# Mutations in a nanobody against Clostridium HPr

The target is the phosphocarrier protein HPr from Clostridium: MEKKLILKAENGIHARPAANIATLCNKFKSDIKLNGCNCKSIMNLMSSGIKKGQEITIVTSGEDEKEAMDALVELLNTLD

The starting nanobody, numbered sequentially like the target, is: QVQLVESGGGLVQAGGSLRLSCAASGSISAFFQMGWYRQAPGKQRELVAAIDSGGGIDYGDFVKGRFTISRGNAKNTVYLQMNSLSVEDTAVYYCAAFELLDEDGVSMYWGQGTQVTVSS

Modelled complex:
């Protein structure tokens, strides 16, 4: 399952957003990728290089892929 | 105060191996995630390997099975076994650790870096 959106977070995906994303994504069994980066890993997310205004491609795969997508999209849209 | 202490870097011939170590000192009993980044001159820092508290492991794409991260028997120690090294692996390797805090906070800890130089 794939979705695209624009990152609104002022400072991209630094430690605090990365921790929030990883904590959320670890609740799901699906594989979750954000521009190819493992969303369950703080360190992978921080190395993504994604900046404010950049297009993000989210890919979820697994039994709960829809629930994971919906939750992650909501979180990303609330990041400053 | 938590400190990350790195060791095991140095000069090695292409095709050779090195083992990096990183140990946390201080009162922290467990990190959410611990691992390694690297940075070569003029390049951006990139993920090498990470291991989380549940045993989940993540590698950078360039690793391609050549490196292995593991936890030590001692608490808050990680190792990076690096095999089949090439000149492109020359960089400063930084240990990093991440602790989750109350109220959605996170603390980051960084080592001073250890130089790995691969000669052809």
């Amino acid at each position: 399952m794939e979705k695209k959106l624009i990152l609104k977070a002022e400072n991209g995906i630094h430690a605090r957003p990365a921790a929030n994303i990883a904590t959320l994504c670890n609740k799901f069994k699906s594989d979750i990728k954000l521009n190819g980066c493992n969303c369950k890993s703080i360190m992978n997310l921080m190395s993504s290089g994604i900046k404010k205004g950049q297009e993000i491609t989210i890919v979820t795969s697994g039994e709960d892929e829809k629930e994971a997508m919906d939750a992650l999209v909501e979180l990303l849209n609330t990041l400053d | 105060q938590v400190q990350l202490v790195e060791s095991g870097g140095g000069l090695v011939q292409a095709g050779g191996s090195l083992r990096l170590s990183c140990a946390a000192s201080g009162s922290i009993s467990a990190f959410f995630q611990m691992g390694w980044y690297r940075q070569a001159p003029g390049k951006q820092r990139e993920l090498v390997a990470a291991i989380d508290s549940g045993g989940g492991i993540d590698y950078g794409d360039f690793v391609k099975g050549r490196f292995t991260i593991s936890r030590g028997n001692a608490k808050n120690t990680v190792y990076l076994q690096m095999n089949s090294l090439s000149v492109e692996d020359t960089a400063v390797y930084y240990c990093a650790a991440f602790e989750l805090l109350d109220e959605d906070g996170v603390s980051m800890y960084w080592g001073q870096g250890t130089q790995v130089t691969v000669s052809s």

All structures and outcomes described here are computed predictions, plausible but untested by experiment.

## Methionine in place of Leu100

What does methionine in place of Leu100 do in the binder's CDR3 loop?

Predicted affinity falls. Leucine only grazes target Ala19, Thr23 and Ile42, while methionine rests against Ala19. These contacts do not explain the loss, and the starting nanobody remains the working design.

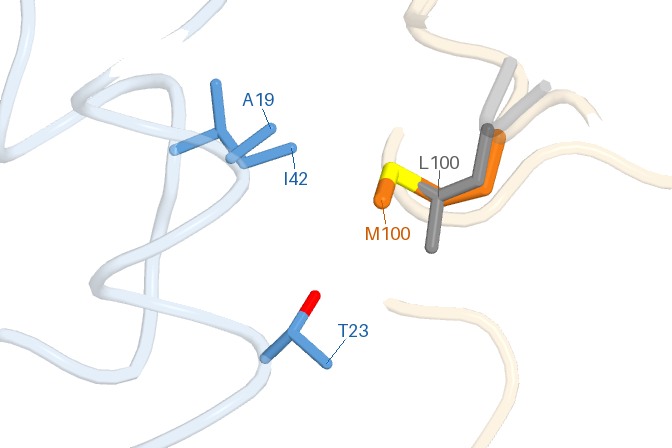
Methionine (orange) in place of binder Leu100 (gray), with target Ala19, Thr23 and Ile42 (blue). Only one of the repeated predictions is pictured each time, with dashes for its possible hydrogen bonds; the description keeps to bonds found in a majority of the models.

## Tyrosine in place of Gly35, aspartate in place of Glu103, asparagine in place of Val106

How does the binder fare with one mutation in CDR1 and two in CDR3?

Predicted affinity falls sharply, and the variant cannot be placed reliably on HPr. Beforehand, Gly35 brushes target Met43, Glu103 brushes target Arg16, and Val106 lies against target Ala15 and Ala19. Tyrosine may crowd the interface, and polar asparagine may suit the alanines poorly, but the effects cannot be separated.

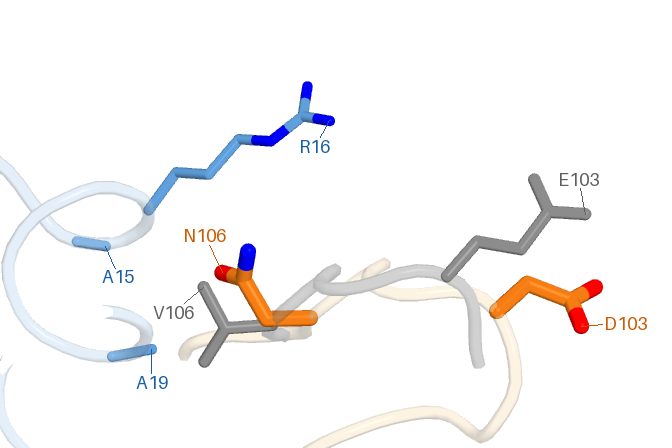
Asparagine in place of binder Val106 and aspartate in place of Glu103, overlaid on the working design's pose, with target Ala15, Arg16 and Ala19.

## Lysine in place of Gly35

What happens when lysine alone replaces this CDR1 glycine?

The fall in predicted affinity is large, with no dependable binding arrangement. Glycine sits at the edge of contact with target Met43, so a long, charged side chain probably finds little room and an unsuitable nonpolar neighbor.

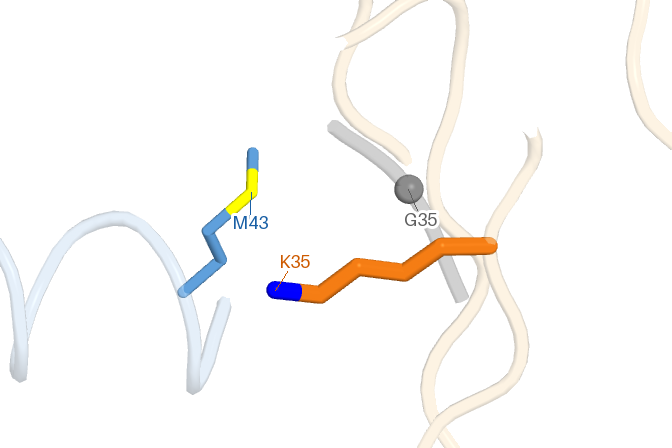
Lysine in place of binder Gly35, with target Met43.

## Leucine in place of Gly35

How does a hydrophobic side chain fare at the same binder position?

Again predicted affinity falls steeply, and the complex is uncertain. Leucine matches target Met43 chemically, so its sharing lysine's result suggests that space is the constraint.

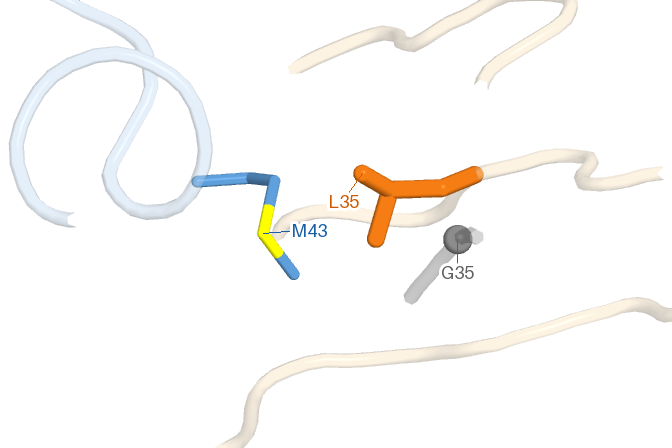
Leucine in place of binder Gly35, with target Met43.

## Glutamine in place of Phe32, valine in place of Gln33, leucine in place of Ala50

What follows from these mutations in the binder's CDR1 and CDR2?

Predicted affinity falls a long way, leaving no trustworthy pose. In the working design, Phe32 covers target Ala22 and Ile42, Gln33 hydrogen-bonds to target Ser41 and the backbone of Ile42 and Met43, and Ala50 meets target Met43. Glutamine removes an aromatic surface, valine's side chain cannot hydrogen-bond, and leucine adds bulk. Any of these could contribute.

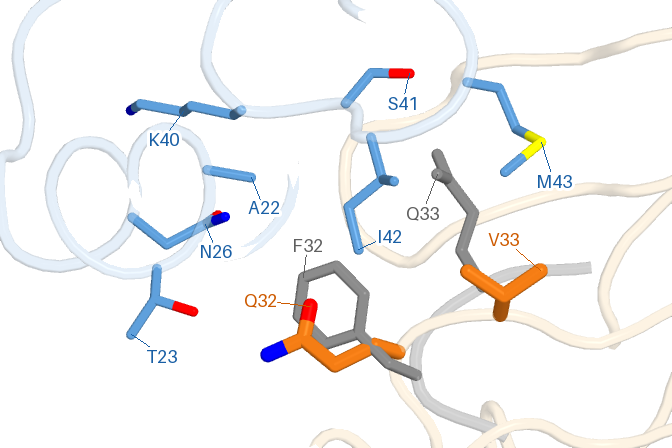
Glutamine in place of binder Phe32 and valine in place of Gln33, with target Ala22, Ser41, Ile42, Met43 and nearby residues.

## Leucine in place of Asp58

What is the effect of trading this CDR2 acid for leucine?

It brings a large fall in predicted affinity, and the binder's placement becomes unclear. Asp58 hydrogen-bonds to target Ser41 and Asn44. Leucine gives up those bonds and brings a bulky, branched hydrocarbon to a polar patch, where it may fit badly.

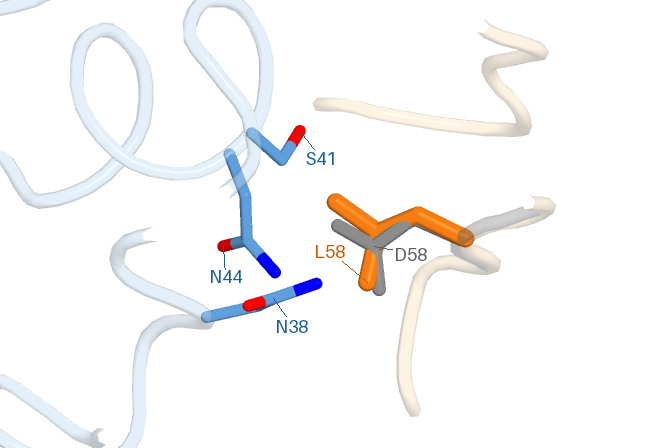
Leucine in place of binder Asp58, overlaid on the working design's pose, with target Asn38, Ser41 and Asn44.

## Histidine in place of Asp58, leucine in place of Ala96, isoleucine in place of Met108

What if binder position 58 takes a polar ring, alongside two CDR3 mutations?

Predicted affinity falls heavily, and the new contacts cannot be read with confidence. Histidine is larger than the aspartate beside target Ser41 and Asn44, leucine enlarges a residue that skims target Met43, and isoleucine reshapes one lying against target Ala15 and Met46. Crowding is plausible, though no single mutation can be blamed.

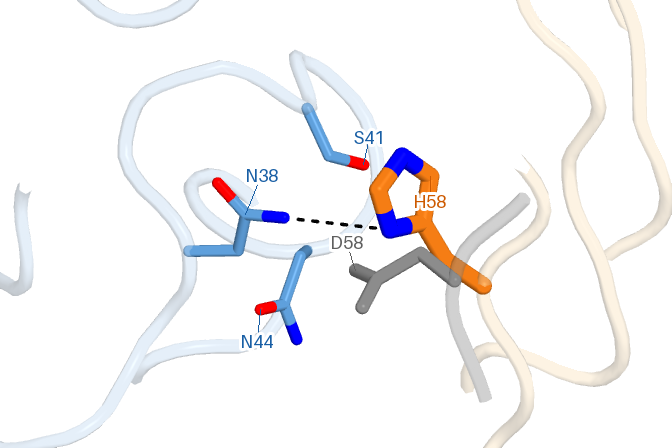
Histidine in place of binder Asp58, with target Asn38, Ser41 and Asn44.

## Asparagine in place of Asp52

Does removing this charge from the binder's CDR2 matter?

Predicted affinity holds about level. Aspartate has no consistent target contact, whereas asparagine, whose amide can donate hydrogen bonds, bonds to the backbone of target Lys40. The bond may only repay the cost of displacing water. The working design is unchanged.

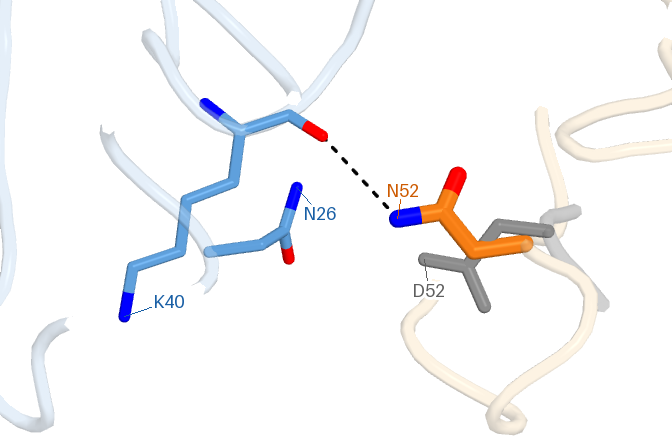
Asparagine in place of binder Asp52, with target Asn26 and Lys40.

## Tryptophan in place of Met108

How does a large aromatic residue fare at this CDR3 position?

It makes predicted affinity fall. Methionine touches target Ala15 and Met46, but tryptophan keeps only Ala15, and binder Val106 loses its own contact with that alanine. The rigid ring seems to fit less well than a flexible chain.

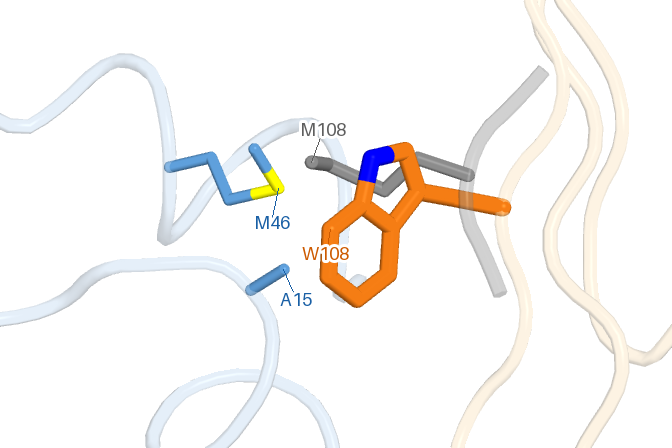
Tryptophan in place of binder Met108, with target Ala15 and Met46.

## Glutamate in place of Gln33, asparagine in place of Asp52, valine in place of Gly56

What happens when the asparagine returns with further mutations in CDR1 and CDR2?

Predicted affinity rises, and this variant becomes the working design. Binder Glu33 keeps the hydrogen bonds to target Ser41 and the backbone of Ile42 and Met43, and now also presses against Ile42. Binder Asn52 bonds to the target Lys40 backbone, while Val56 leans on that lysine, where glycine made no steady contact. Binder Asp58 also shifts from target Ser41 to Asn38.

A carboxylate suits backbone NH groups, and valine can cover the nonpolar part of lysine. Since Asn52 alone changes little, the gain probably involves Glu33, Val56 or the combination.

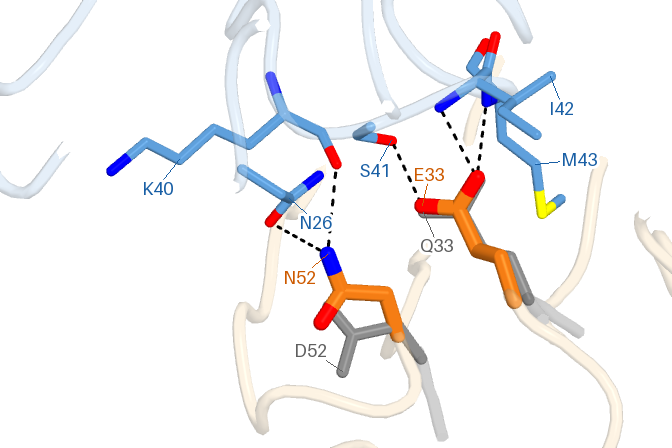
Glutamate in place of binder Gln33 and asparagine in place of Asp52, with target Asn26, Lys40, Ser41, Ile42 and Met43.

## Tryptophan in place of Glu33, valine in place of Gly35, valine in place of Ala50

What comes of larger hydrophobic binder residues around target Met43?

A steep fall in predicted affinity follows, with no reliable complex. Tryptophan cannot reproduce glutamate's bonds to target Ser41 and the adjacent backbone, and both valines add volume near Met43. Lost bonds and crowding may both play a part.

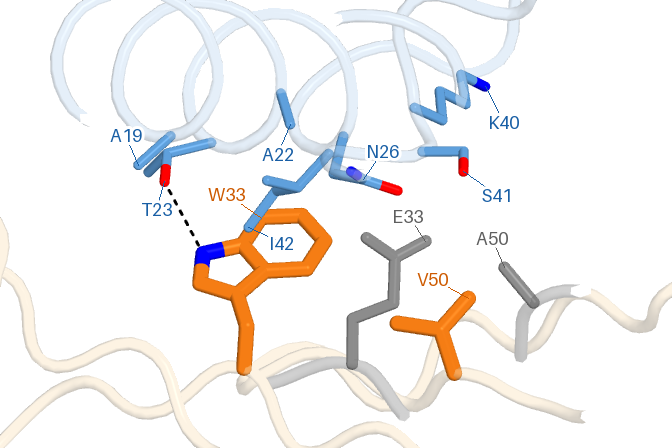
Tryptophan in place of binder Glu33 and valine in place of Ala50, with target Ala22, Lys40, Ser41, Ile42 and nearby residues.

## Valine in place of Phe98

What does a smaller nonpolar side chain do at this CDR3 position?

Predicted affinity falls. Phenylalanine spans target Ile42, Met43 and Met46, but valine misses Met46. Binder Glu33 also stops packing against target Ile42, and binder Met108 leaves target Ala15, suggesting that the ring helps seat its neighbors.

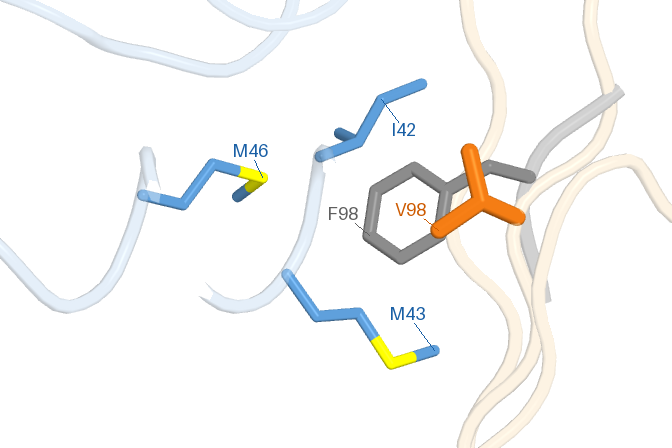
Valine in place of binder Phe98, with target Ile42, Met43 and Met46.

## Tryptophan in place of Val56, glutamine in place of Asp58, proline in place of Ala96

How do these two CDR2 mutations combine with a proline in CDR3?

Together they make predicted affinity fall. Trp56 loses valine's contact with target Lys40, and binder Asn52 loses its bond there. Gln58 touches target Asn44 without aspartate's bonds to Asn38 and Asn44, while Pro96 meets target Met43 more fully than alanine did. Losing hold of Lys40 is a plausible cause, though it is not isolated.

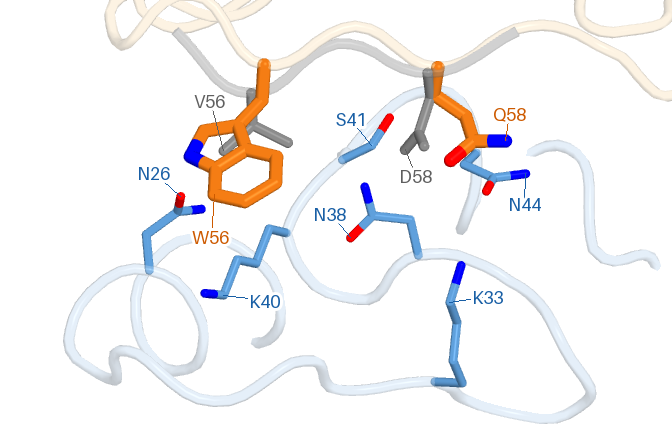
Glutamine in place of binder Asp58 and tryptophan in place of Val56, with target Asn38, Lys40, Asn44 and nearby residues.

## Alanine in place of Asp58

What if this CDR2 side chain is trimmed to a methyl group?

Predicted affinity rises, and Ala58 joins the working design. Aspartate's hydrogen bonds to target Asn38 and Asn44 disappear, and alanine simply nestles against Asn44. Those bonds may not have repaid the cost of partly burying a charge. Since the variants with leucine, histidine or glutamine here all lose ground, small size appears to matter, although their other residues differ.

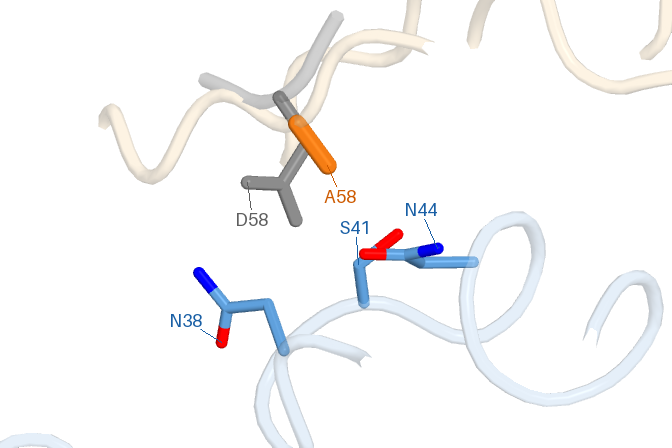
Alanine in place of binder Asp58, with target Asn38, Ser41 and Asn44.

## Arginine in place of Asp104

What does reversing this CDR3 charge do?

Predicted affinity is essentially unchanged, and the mutation is not kept. Both side chains only graze target Arg16 and Asn20, so the position probably faces mostly solvent.

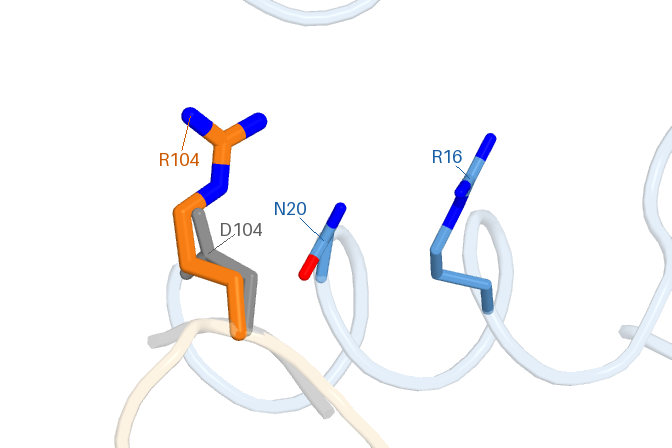
Arginine in place of binder Asp104, with target Arg16 and Asn20.

## Methionine in place of Glu33, isoleucine in place of Phe98, isoleucine in place of Val106

How does the binder respond to these nonpolar replacements in CDR1 and CDR3?

Its predicted affinity falls greatly, and no convincing pose emerges. Methionine lacks the oxygens that bond to target Ser41 and the nearby backbone, Ile98 lacks the ring that reaches target Met46, and Ile106 adds bulk by target Ala15 and Ala19. Their individual shares are unknown.

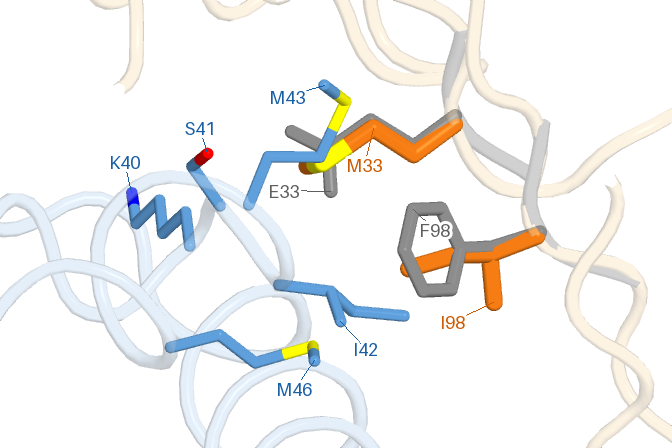
Methionine in place of binder Glu33 and isoleucine in place of Phe98, overlaid on the working design's pose, with target Lys40, Ser41, Ile42, Met43 and Met46.

## Serine in place of Phe98

What happens with a small polar residue at this CDR3 position?

The result is a fall in predicted affinity. Serine scarcely reaches target Ile42 and Met43 and misses Met46. Binder Glu33 loses its packing against Ile42, and framework Tyr37 loses its bond to the target Met43 backbone. As with valine, removing the ring appears to loosen the surrounding interface.

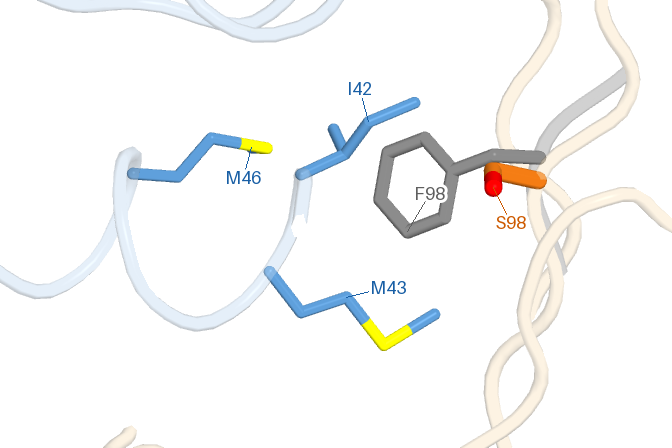
Serine in place of binder Phe98, with target Ile42, Met43 and Met46.

## What HPr wants from a binder

The best design carries Glu33, Asn52, Val56 and Ala58. Its interface is confidently modelled, and its predicted affinity is far above that of the starting nanobody.

Its sequence is: QVQLVESGGGLVQAGGSLRLSCAASGSISAFFEMGWYRQAPGKQRELVAAINSGGVIAYGDFVKGRFTISRGNAKNTVYLQMNSLSVEDTAVYYCAAFELLDEDGVSMYWGQGTQVTVSS

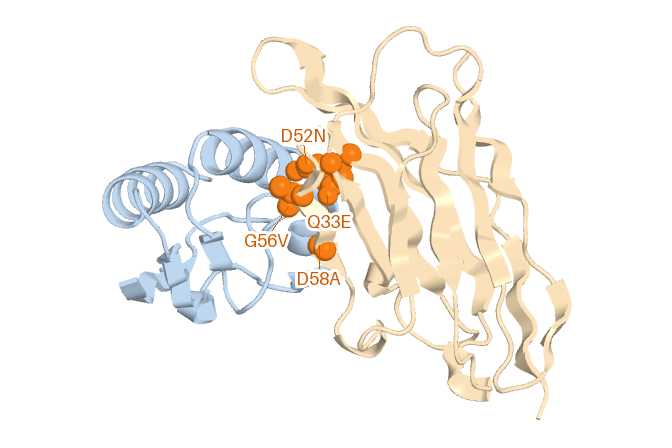
The final complex, with HPr pale blue, the binder pale orange and side chains that differ from the start as orange spheres.

The predictions favor a binder built around the target stretch from Lys40 to Met46. Binder position 33 calls for a hydrogen-bond acceptor such as glutamate, facing target Ser41 and the backbone of Ile42 and Met43. Position 98 does best with phenylalanine spanning target Ile42, Met43 and Met46. Binder Tyr37, Leu47 and Ala50 surround target Met43, while nonpolar Phe32, Val106 and Met108 cover the target helix bearing Ala15, Ala19 and Ala22.

In CDR2, the favored combination has valine against target Lys40, asparagine bonding to that lysine's backbone and to target Asn26, and a small, uncharged residue at position 58 beside target Asn44. The predictions argue against replacing binder Gly35, adding bulk at 58 or 108, or shrinking Phe98. Nonpolar residues at 33 also look risky, though they are tested only alongside other mutations.